Shaping a minibinder for a cyclophilin-like protein

A phenylalanine on a strand of the target meets tyrosine, aspartate, phenylalanine and tryptophan side chains from a single binder helix. The target is a cyclophilin-like domain-containing protein from Propionibacteriales, and the binder is a 68-residue, three-helix minibinder. All structures and binding effects here come from computation rather than measurement.

The target sequence, possibly one domain of the protein: MTSRWTGRLRPTRHLTVAVPAILLAACAQGPAGTQPIATEESGSPVPATPTTLQPSTSQPSTEDGDPVTTIRITIDDQVLTAQLANNPTAEDLAAQLPLNLSIRDFNRLEKVAKLPRPLTMEGVPAGDDPQINDLGYYAPSGDLVFYYGDVGYFDGIVRIGRFSAQDMGLIERQPDGRQIRIERG

The starting binder: MELTYEEFYEEYYDDVVELAKEKGYDLSEEENENLMEAVYEFYQKAIKYGKNSADQLRYMVDFVLWEQ

Predicted complex (target, then binder):
């Protein structure tokens, strides 16, 4: 069947909503009563738990197969971090890193980046309802997804990680076509 | 259970056309037919992972139009 969306159209979009962004109102800081001091921050604090008396035998490292639990995303000069979920789909993403991807906004709810190959769906639920700030995978399209809005349940979604709200906010503000680099953290 | 294209068309043509209008697309009759074919192709991928729903139809239409 050769049906496809080949007559790619340039529709007249009416989505151009001119939102006047006035802003700035109210940013007045009250008169900053300078309170210099004195706040003592004694601090100190280091949680110095002296650690253990364990003899240091940690050597040769590793345990083969140590799981990857975080990833790092670099956008220009900024570095962001996601915690990876403990599931096979997230592990499959980590196995492909590093990646350089281009993100594009979809529906003002998510940023989407095409992956170079599909991730496994074995061992994960058939669908999920992602939360805001999740990193996800949408199997029907083969996309990595950064959820900054509430999209609801779909079969084929897997939740594979999560960002802080601050880091997701930075992702949400990127323009279409922004290149990002993703590495094991 | 996957619908044939003819069954999908009869069931969803009006919905797909309306969803495209809601997104601001003013499509000709031939363009709506092309849209139906592209949406059906996406449906065939999506239904391998679960059953379709009304939210999924809207997502597929939006995605096909967005991908251009």
């Amino acid at each position: 069947m050769t049906s496809r969306w080949t007559g790619r159209l340039r529709p007249t979009r009416h989505l151009t909503v001119a939102v006047p962004a006035i802003l700035l109102a109210a940013c007045a800081q009250g008169p900053a009563g300078t309170q210099p001091i004195a706040t003592e921050e004694s601090g100190s604090p280091v949680p110095a738990t002296p650690t253990t008396l364990q003899p240091s035998t940690s050597q040769p490292s590793t345990e083969d197969g140590d799981p990857v639990t975080t990833i790092r995303i670099t956008i220009d000069d900024q570095v962001l971090t996601a915690q990876l979920a403990n599931n096979p789909t997230a592990e499959d993403l980590a196995a492909q890193l590093p990646l350089n991807l281009s993100i594009r906004d979809f529906n003002r709810l998510e940023k989407v980046a095409k992956l170079p190959r599909p991730l496994t769906m074995e061992g994960v639920p058939a669908g999920d309802d992602p939360q805001i700030n999740d990193l996800g995978y949408y199997a029907p399209s083969g996309d990595l997804v950064f959820y900054y809005g509430d999209v609801g349940y779909f079969d084929g979604i897997v939740r594979i990680g999560r960002f802080s709200a601050q880091d997701m906010g930075l992702i949400e503000r990127q323009p279409d076509g922004r290149q990002i680099r993703i590495e094991r953290g | 259970m996957e619908l044939t294209y003819e069954e999908f068309y009869e069931e969803y043509y009006d919905d797909v056309v309306e969803l495209a209008k809601e997104k601001g697309y003013d499509l000709s009759e031939e363009e709506n037919e092309n849209l139906m074919e592209a949406v059906y192709e996406f449906y065939q991928k999506a239904i391998k992972y679960g059953k379709n729903s009304a939210d999924q139809l809207r997502y597929m239409v939006d995605f096909v139009l967005w991908e251009q």

At each step, a script makes one or more swaps in the baseline, meaning the best design so far. The binder's modelled placement moves at least somewhat each time, so contacts can also change away from the swap.

True or false: relative to the starting baseline, F63→K would favor binding. False; predicted binding is about the same. In helix 3, the binder's F63 rests against target F106 and S141. Lysine keeps the F106 contact, hydrogen-bonds to S141 and forms a salt bridge with target D143. These polar links may repay the loss of the ring. The baseline keeps F63.

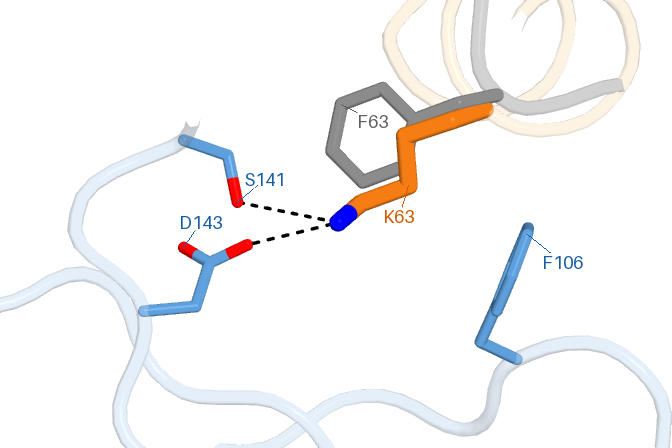
F63→K, with the old side chain in gray, the new one in orange, and target F106, S141 and D143 in blue. Dashes in these pictures mark polar contacts in a single prediction; the text goes by what most predictions agree on, which may be fewer bonds.

Does Y25→V leave the target bound more firmly than the baseline does? No, about as firmly, the prediction says. The binder's loop residue Y25 lies against target P11, whereas the smaller valine finds no lasting partner and the binder sits differently. That contact appears dispensable, but the swap is not kept.

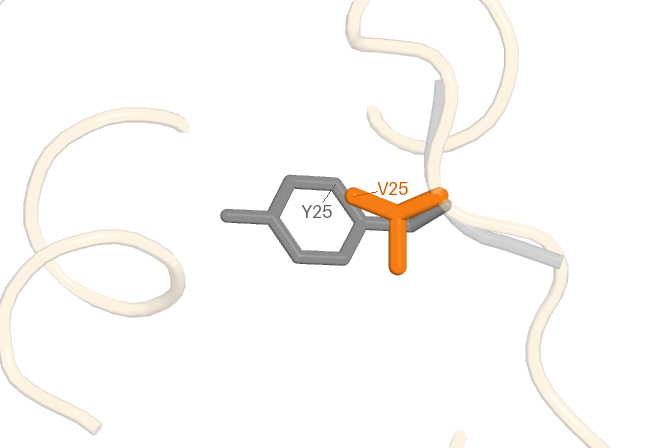
Y25→V, with the old binder overlaid on the new pose and no target residue near enough to draw.

What is the net effect of A46→V? A net gain in predicted binding. This helix 2 position meets target P140 both before and after the swap. Valine's branched, nonpolar side chain plausibly fits the proline ring more snugly than alanine's methyl group does. V46 joins the baseline.

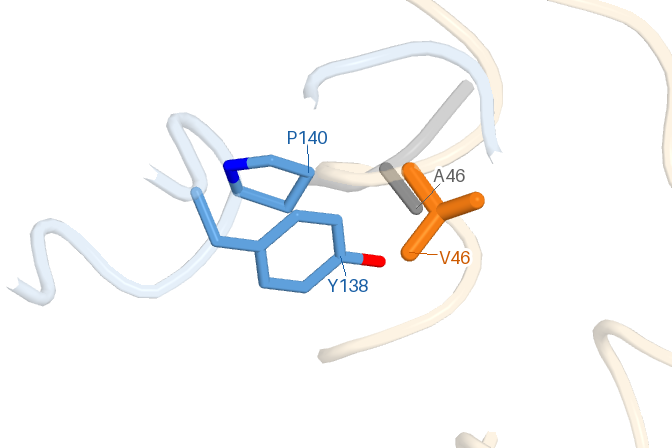
A46→V beside target Y138 and P140.

Does F63→Y/Q68→R favor binding or disfavor it? Neither, the model suggests. Tyrosine preserves the ring's contacts with target F106 and S141 and adds a hydrogen bond to D143. At the binder's tail, Q68 grazes target W5, G7 and R8, while arginine holds no stable contact. The swaps could each be neutral or could cancel, and neither is carried forward.

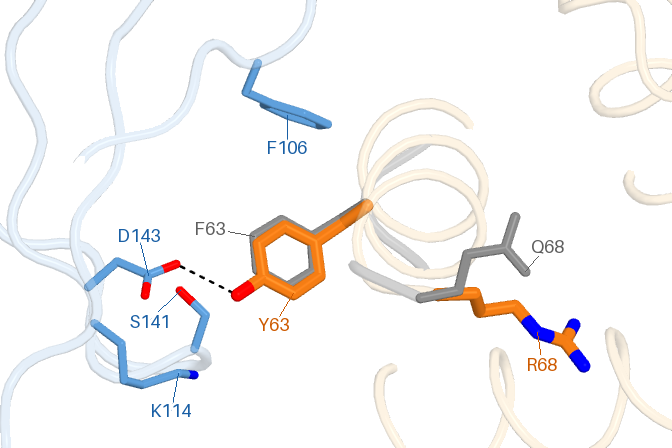
F63→Y/Q68→R with target F106, K114, S141 and D143, the old binder overlaid on the new pose.

True or false: F63→S would improve on the baseline. False; it is predicted to disfavor binding. Serine only brushes target F106 and loses the contact with S141. Since lysine and tyrosine both maintain contact with F106, the likely requirement is a side chain long enough to cover that ring. F63 stays.

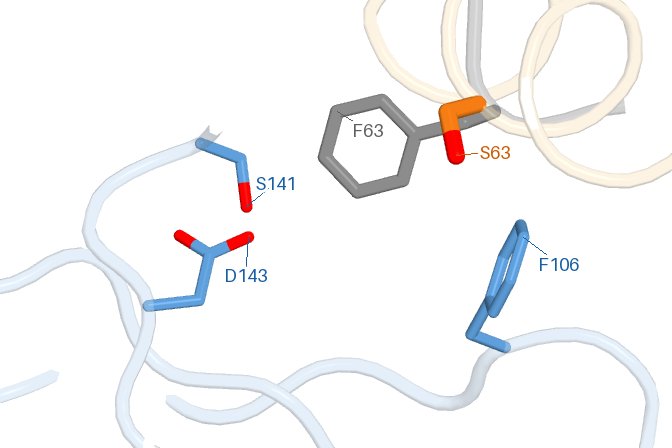
F63→S with target F106, S141 and D143.

Is the target held more firmly after N34→D? No, about as firmly in the model. The binder's N34, in helix 2, skims target W5, while aspartate settles against target R10. An acid suits an arginine neighbor, but the change of partner brings no evident advantage, and N34 remains.

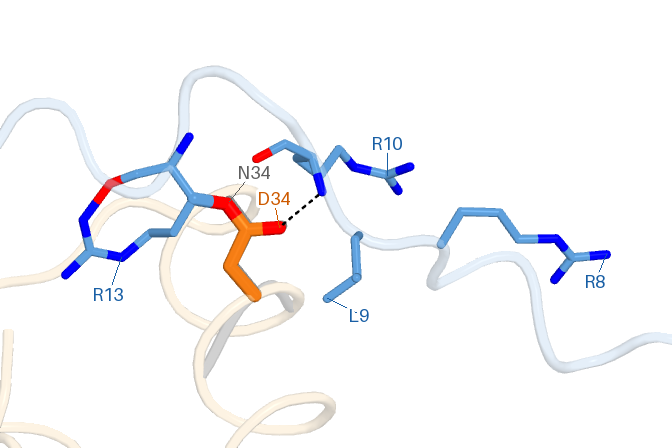
N34→D with target R8, L9, R10 and R13, the old binder overlaid on the new pose.

What is the net effect of Y25→V now that the baseline carries V46? No net effect is predicted. The binder again takes a different pose, and this time neither loop residue has a persistent contact with the target. There seems little for the swap to alter directly, and Y25 is retained.

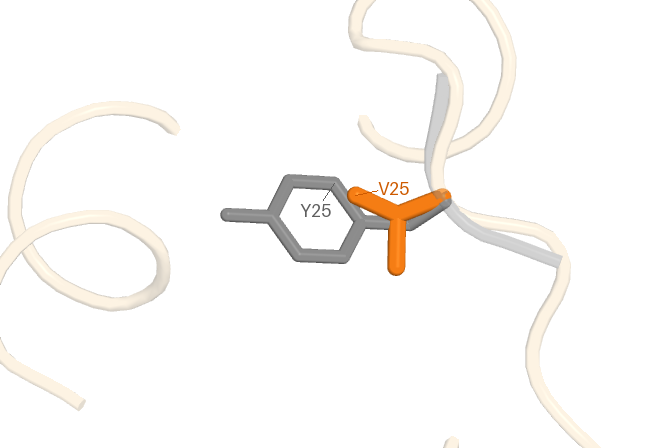
Y25→V, with the old binder superimposed on the new pose and no target residue within drawing range.

Does Q56→F favor binding or disfavor it? It disfavors binding, by prediction. In helix 3, the binder's Q56 lies against target F154, but phenylalanine makes only glancing contact there. Binder N52 gains contact with F154 and a hydrogen bond to the backbone of target D155, while binder L35 leaves target W5. Perhaps a rigid ring cannot settle where flexible glutamine does, even beside another aromatic. The swap is dropped.

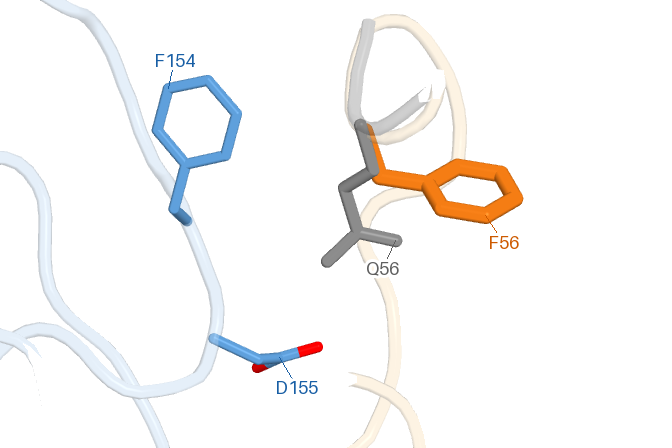
Q56→F near target F154 and D155.

True or false: relative to the baseline, Q68→K would favor binding. False; computed binding is weaker. The binder's final residue loses its light contacts with target W5, G7 and R8. A positive charge near R8 may be unwelcome. Arginine also loses these contacts, with no overall penalty, but it comes paired with Y63, so the explanation is tentative. Q68 stays.

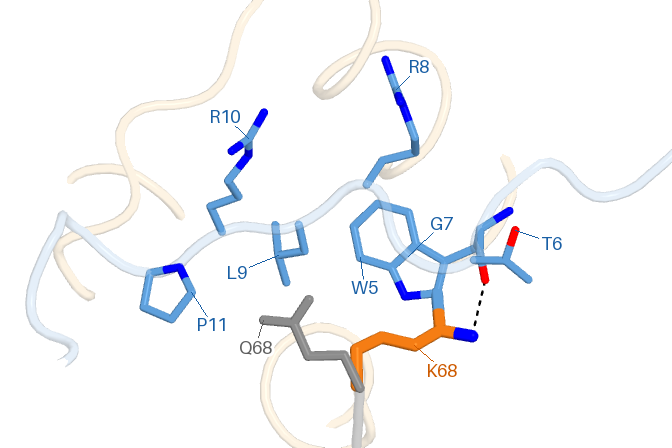
Q68→K alongside the target stretch from W5 to P11.

Would K23→I leave the target bound more firmly? No, less firmly, according to the prediction. From helix 1, the binder's K23 hydrogen-bonds to target N107. Isoleucine's side chain cannot make that bond and finds no lasting contact in its place. Losing a long, charged side chain may matter through that bond or through the binder's placement. The baseline keeps K23.

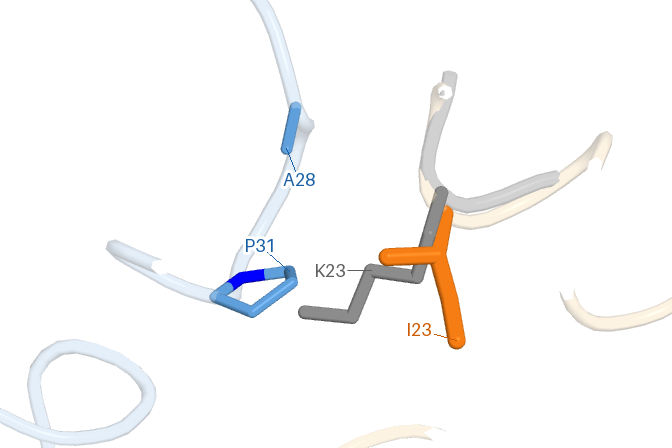
K23→I with target A28 and P31, the old binder overlaid on the new pose.

What is the net effect of altering the baseline with K51→P/S53→A? A net gain in modelled binding. Binder position 51, in the loop before helix 3, grazes target D155 as either lysine or proline. In helix 3, A53 now brushes D155, where S53 has no regular partner.

The clearer change is between them, where binder N52 gains hydrogen bonds to D155 through both backbone and side chain. Binder F42 also trades target S141 for Y138. Proline may stiffen the loop and alanine may steady the helix, positioning N52, but neither swap can be credited alone. Both enter the baseline.

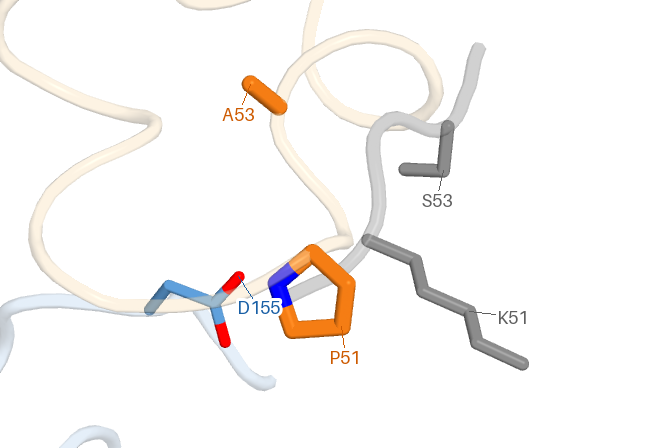
K51→P/S53→A beside target D155.

Does N34→D favor or disfavor binding on this new baseline? Neither, it seems from the prediction. Binder N34 now rests on target W5 and hydrogen-bonds to the backbone of R8, while aspartate retains only a faint touch on W5. The contacts do not explain why this loss is tolerated. N34 stays.

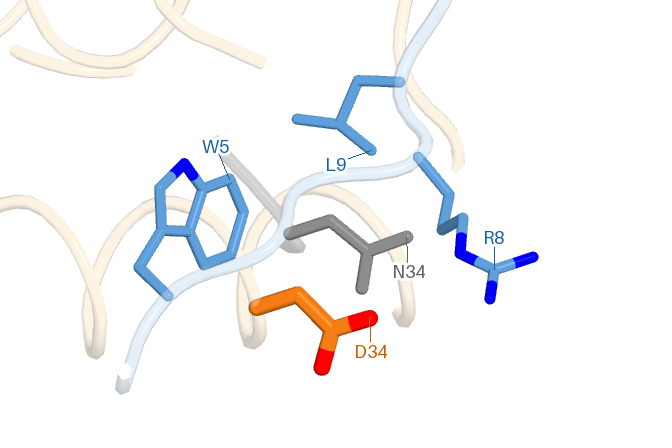
N34→D with target W5, R8 and L9.

True or false: with V46, P51 and A53 in place, F63→K would favor binding. False; binding is expected to be essentially unaffected. Lysine again keeps contact with target F106, replaces the ring's contact on S141 with a hydrogen bond, and forms a salt bridge with D143. Binder E67 also comes close to the like-charged D143, which might offset some benefit. F63 is retained.

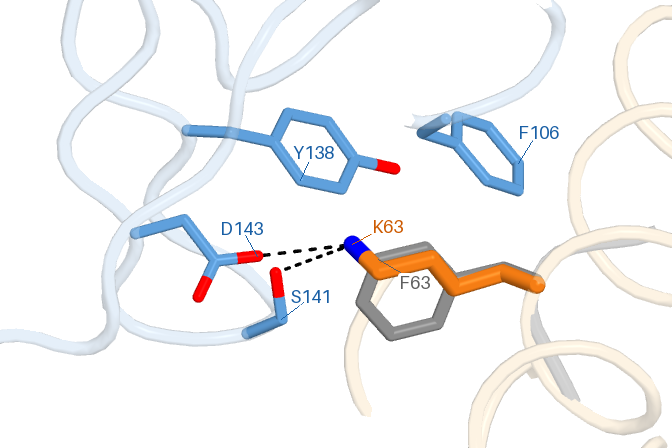
F63→K with target F106, Y138, S141 and D143, the old binder overlaid on the new pose.

Does D62→L give a firmer hold on the target? No, the predicted hold is much the same. Leucine preserves this helix 3 position's contact with target F106 but gives up its hydrogen bond to N107. Binder K23 loses its bond to N107 too, while binder F42 regains target S141. Nonpolar contact may compensate, and the result suggests that a lost N107 bond alone may not explain K23→I. The baseline is unchanged.

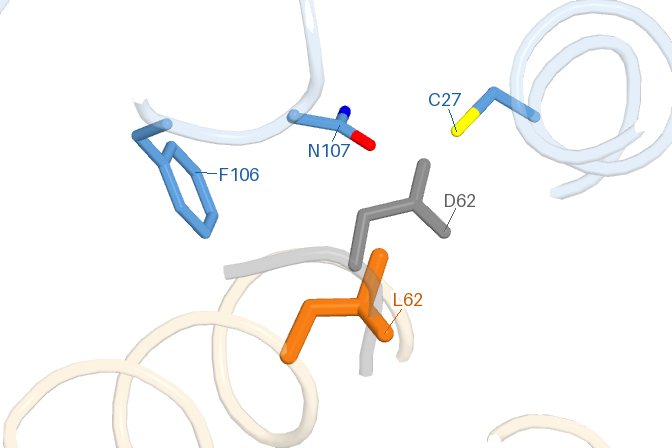
D62→L with target C27, F106 and N107.

What is the net effect of A38→S? None to speak of in computed binding. The binder's A38, in helix 2, just reaches target W5, and serine's hydroxyl forms a hydrogen bond to that residue's backbone. Binder F42 also picks up target S141. The new bond may merely replace one to water. The swap is not kept.

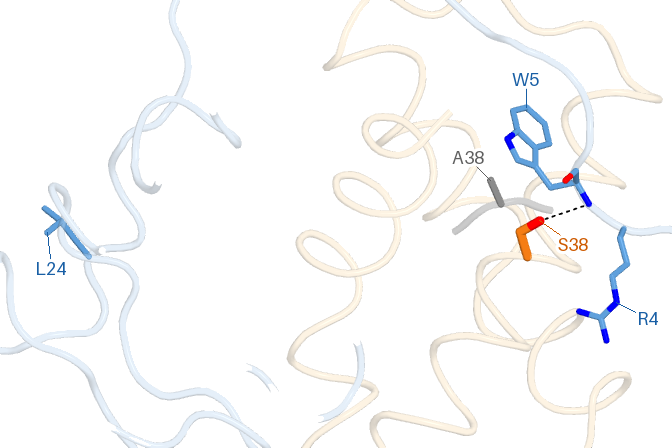
A38→S with target R4, W5 and L24.

The best design overall carries A46→V/K51→P/S53→A. It is predicted to bind better than the starting design, and its interface is modelled with confidence.

Its sequence: MELTYEEFYEEYYDDVVELAKEKGYDLSEEENENLMEAVYEFYQKVIKYGPNAADQLRYMVDFVLWEQ

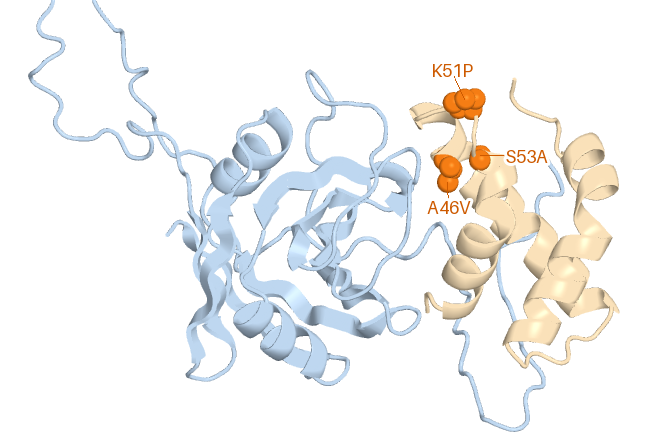
The whole final complex, with the target in pale blue, the binder in pale orange and the side chains that differ from the start as orange spheres.

For this target, the predictions favor a binder that covers its aromatic and proline surfaces. On helix 3, binder Y59, D62, F63 and W66 surround target F106. Y59 also reaches target Y138 and F154, while W66 lies against target R104, D105 and V112 and adds hydrogen bonds along the strand. Position 63 appears to need reach: phenylalanine and lysine serve about equally, as does tyrosine in the pair tested, but serine falls short. At position 56, glutamine is preferred to phenylalanine against target F154.

On helix 2, binder F42, V46 and Y49 gather around target P140, with valine favored over alanine at 46. In the following turn, P51 and A53 together are favored, with N52 supplying hydrogen bonds to target D155. The predictions also favor keeping the binder's K23 over isoleucine and Q68 over lysine, while the swaps tried at 25, 34, 38 and 62 make little difference. Avoid counting on an added hydrogen bond or salt bridge alone: the predicted gains come with a fuller nonpolar side chain against target P140 and a revised turn beside target D155.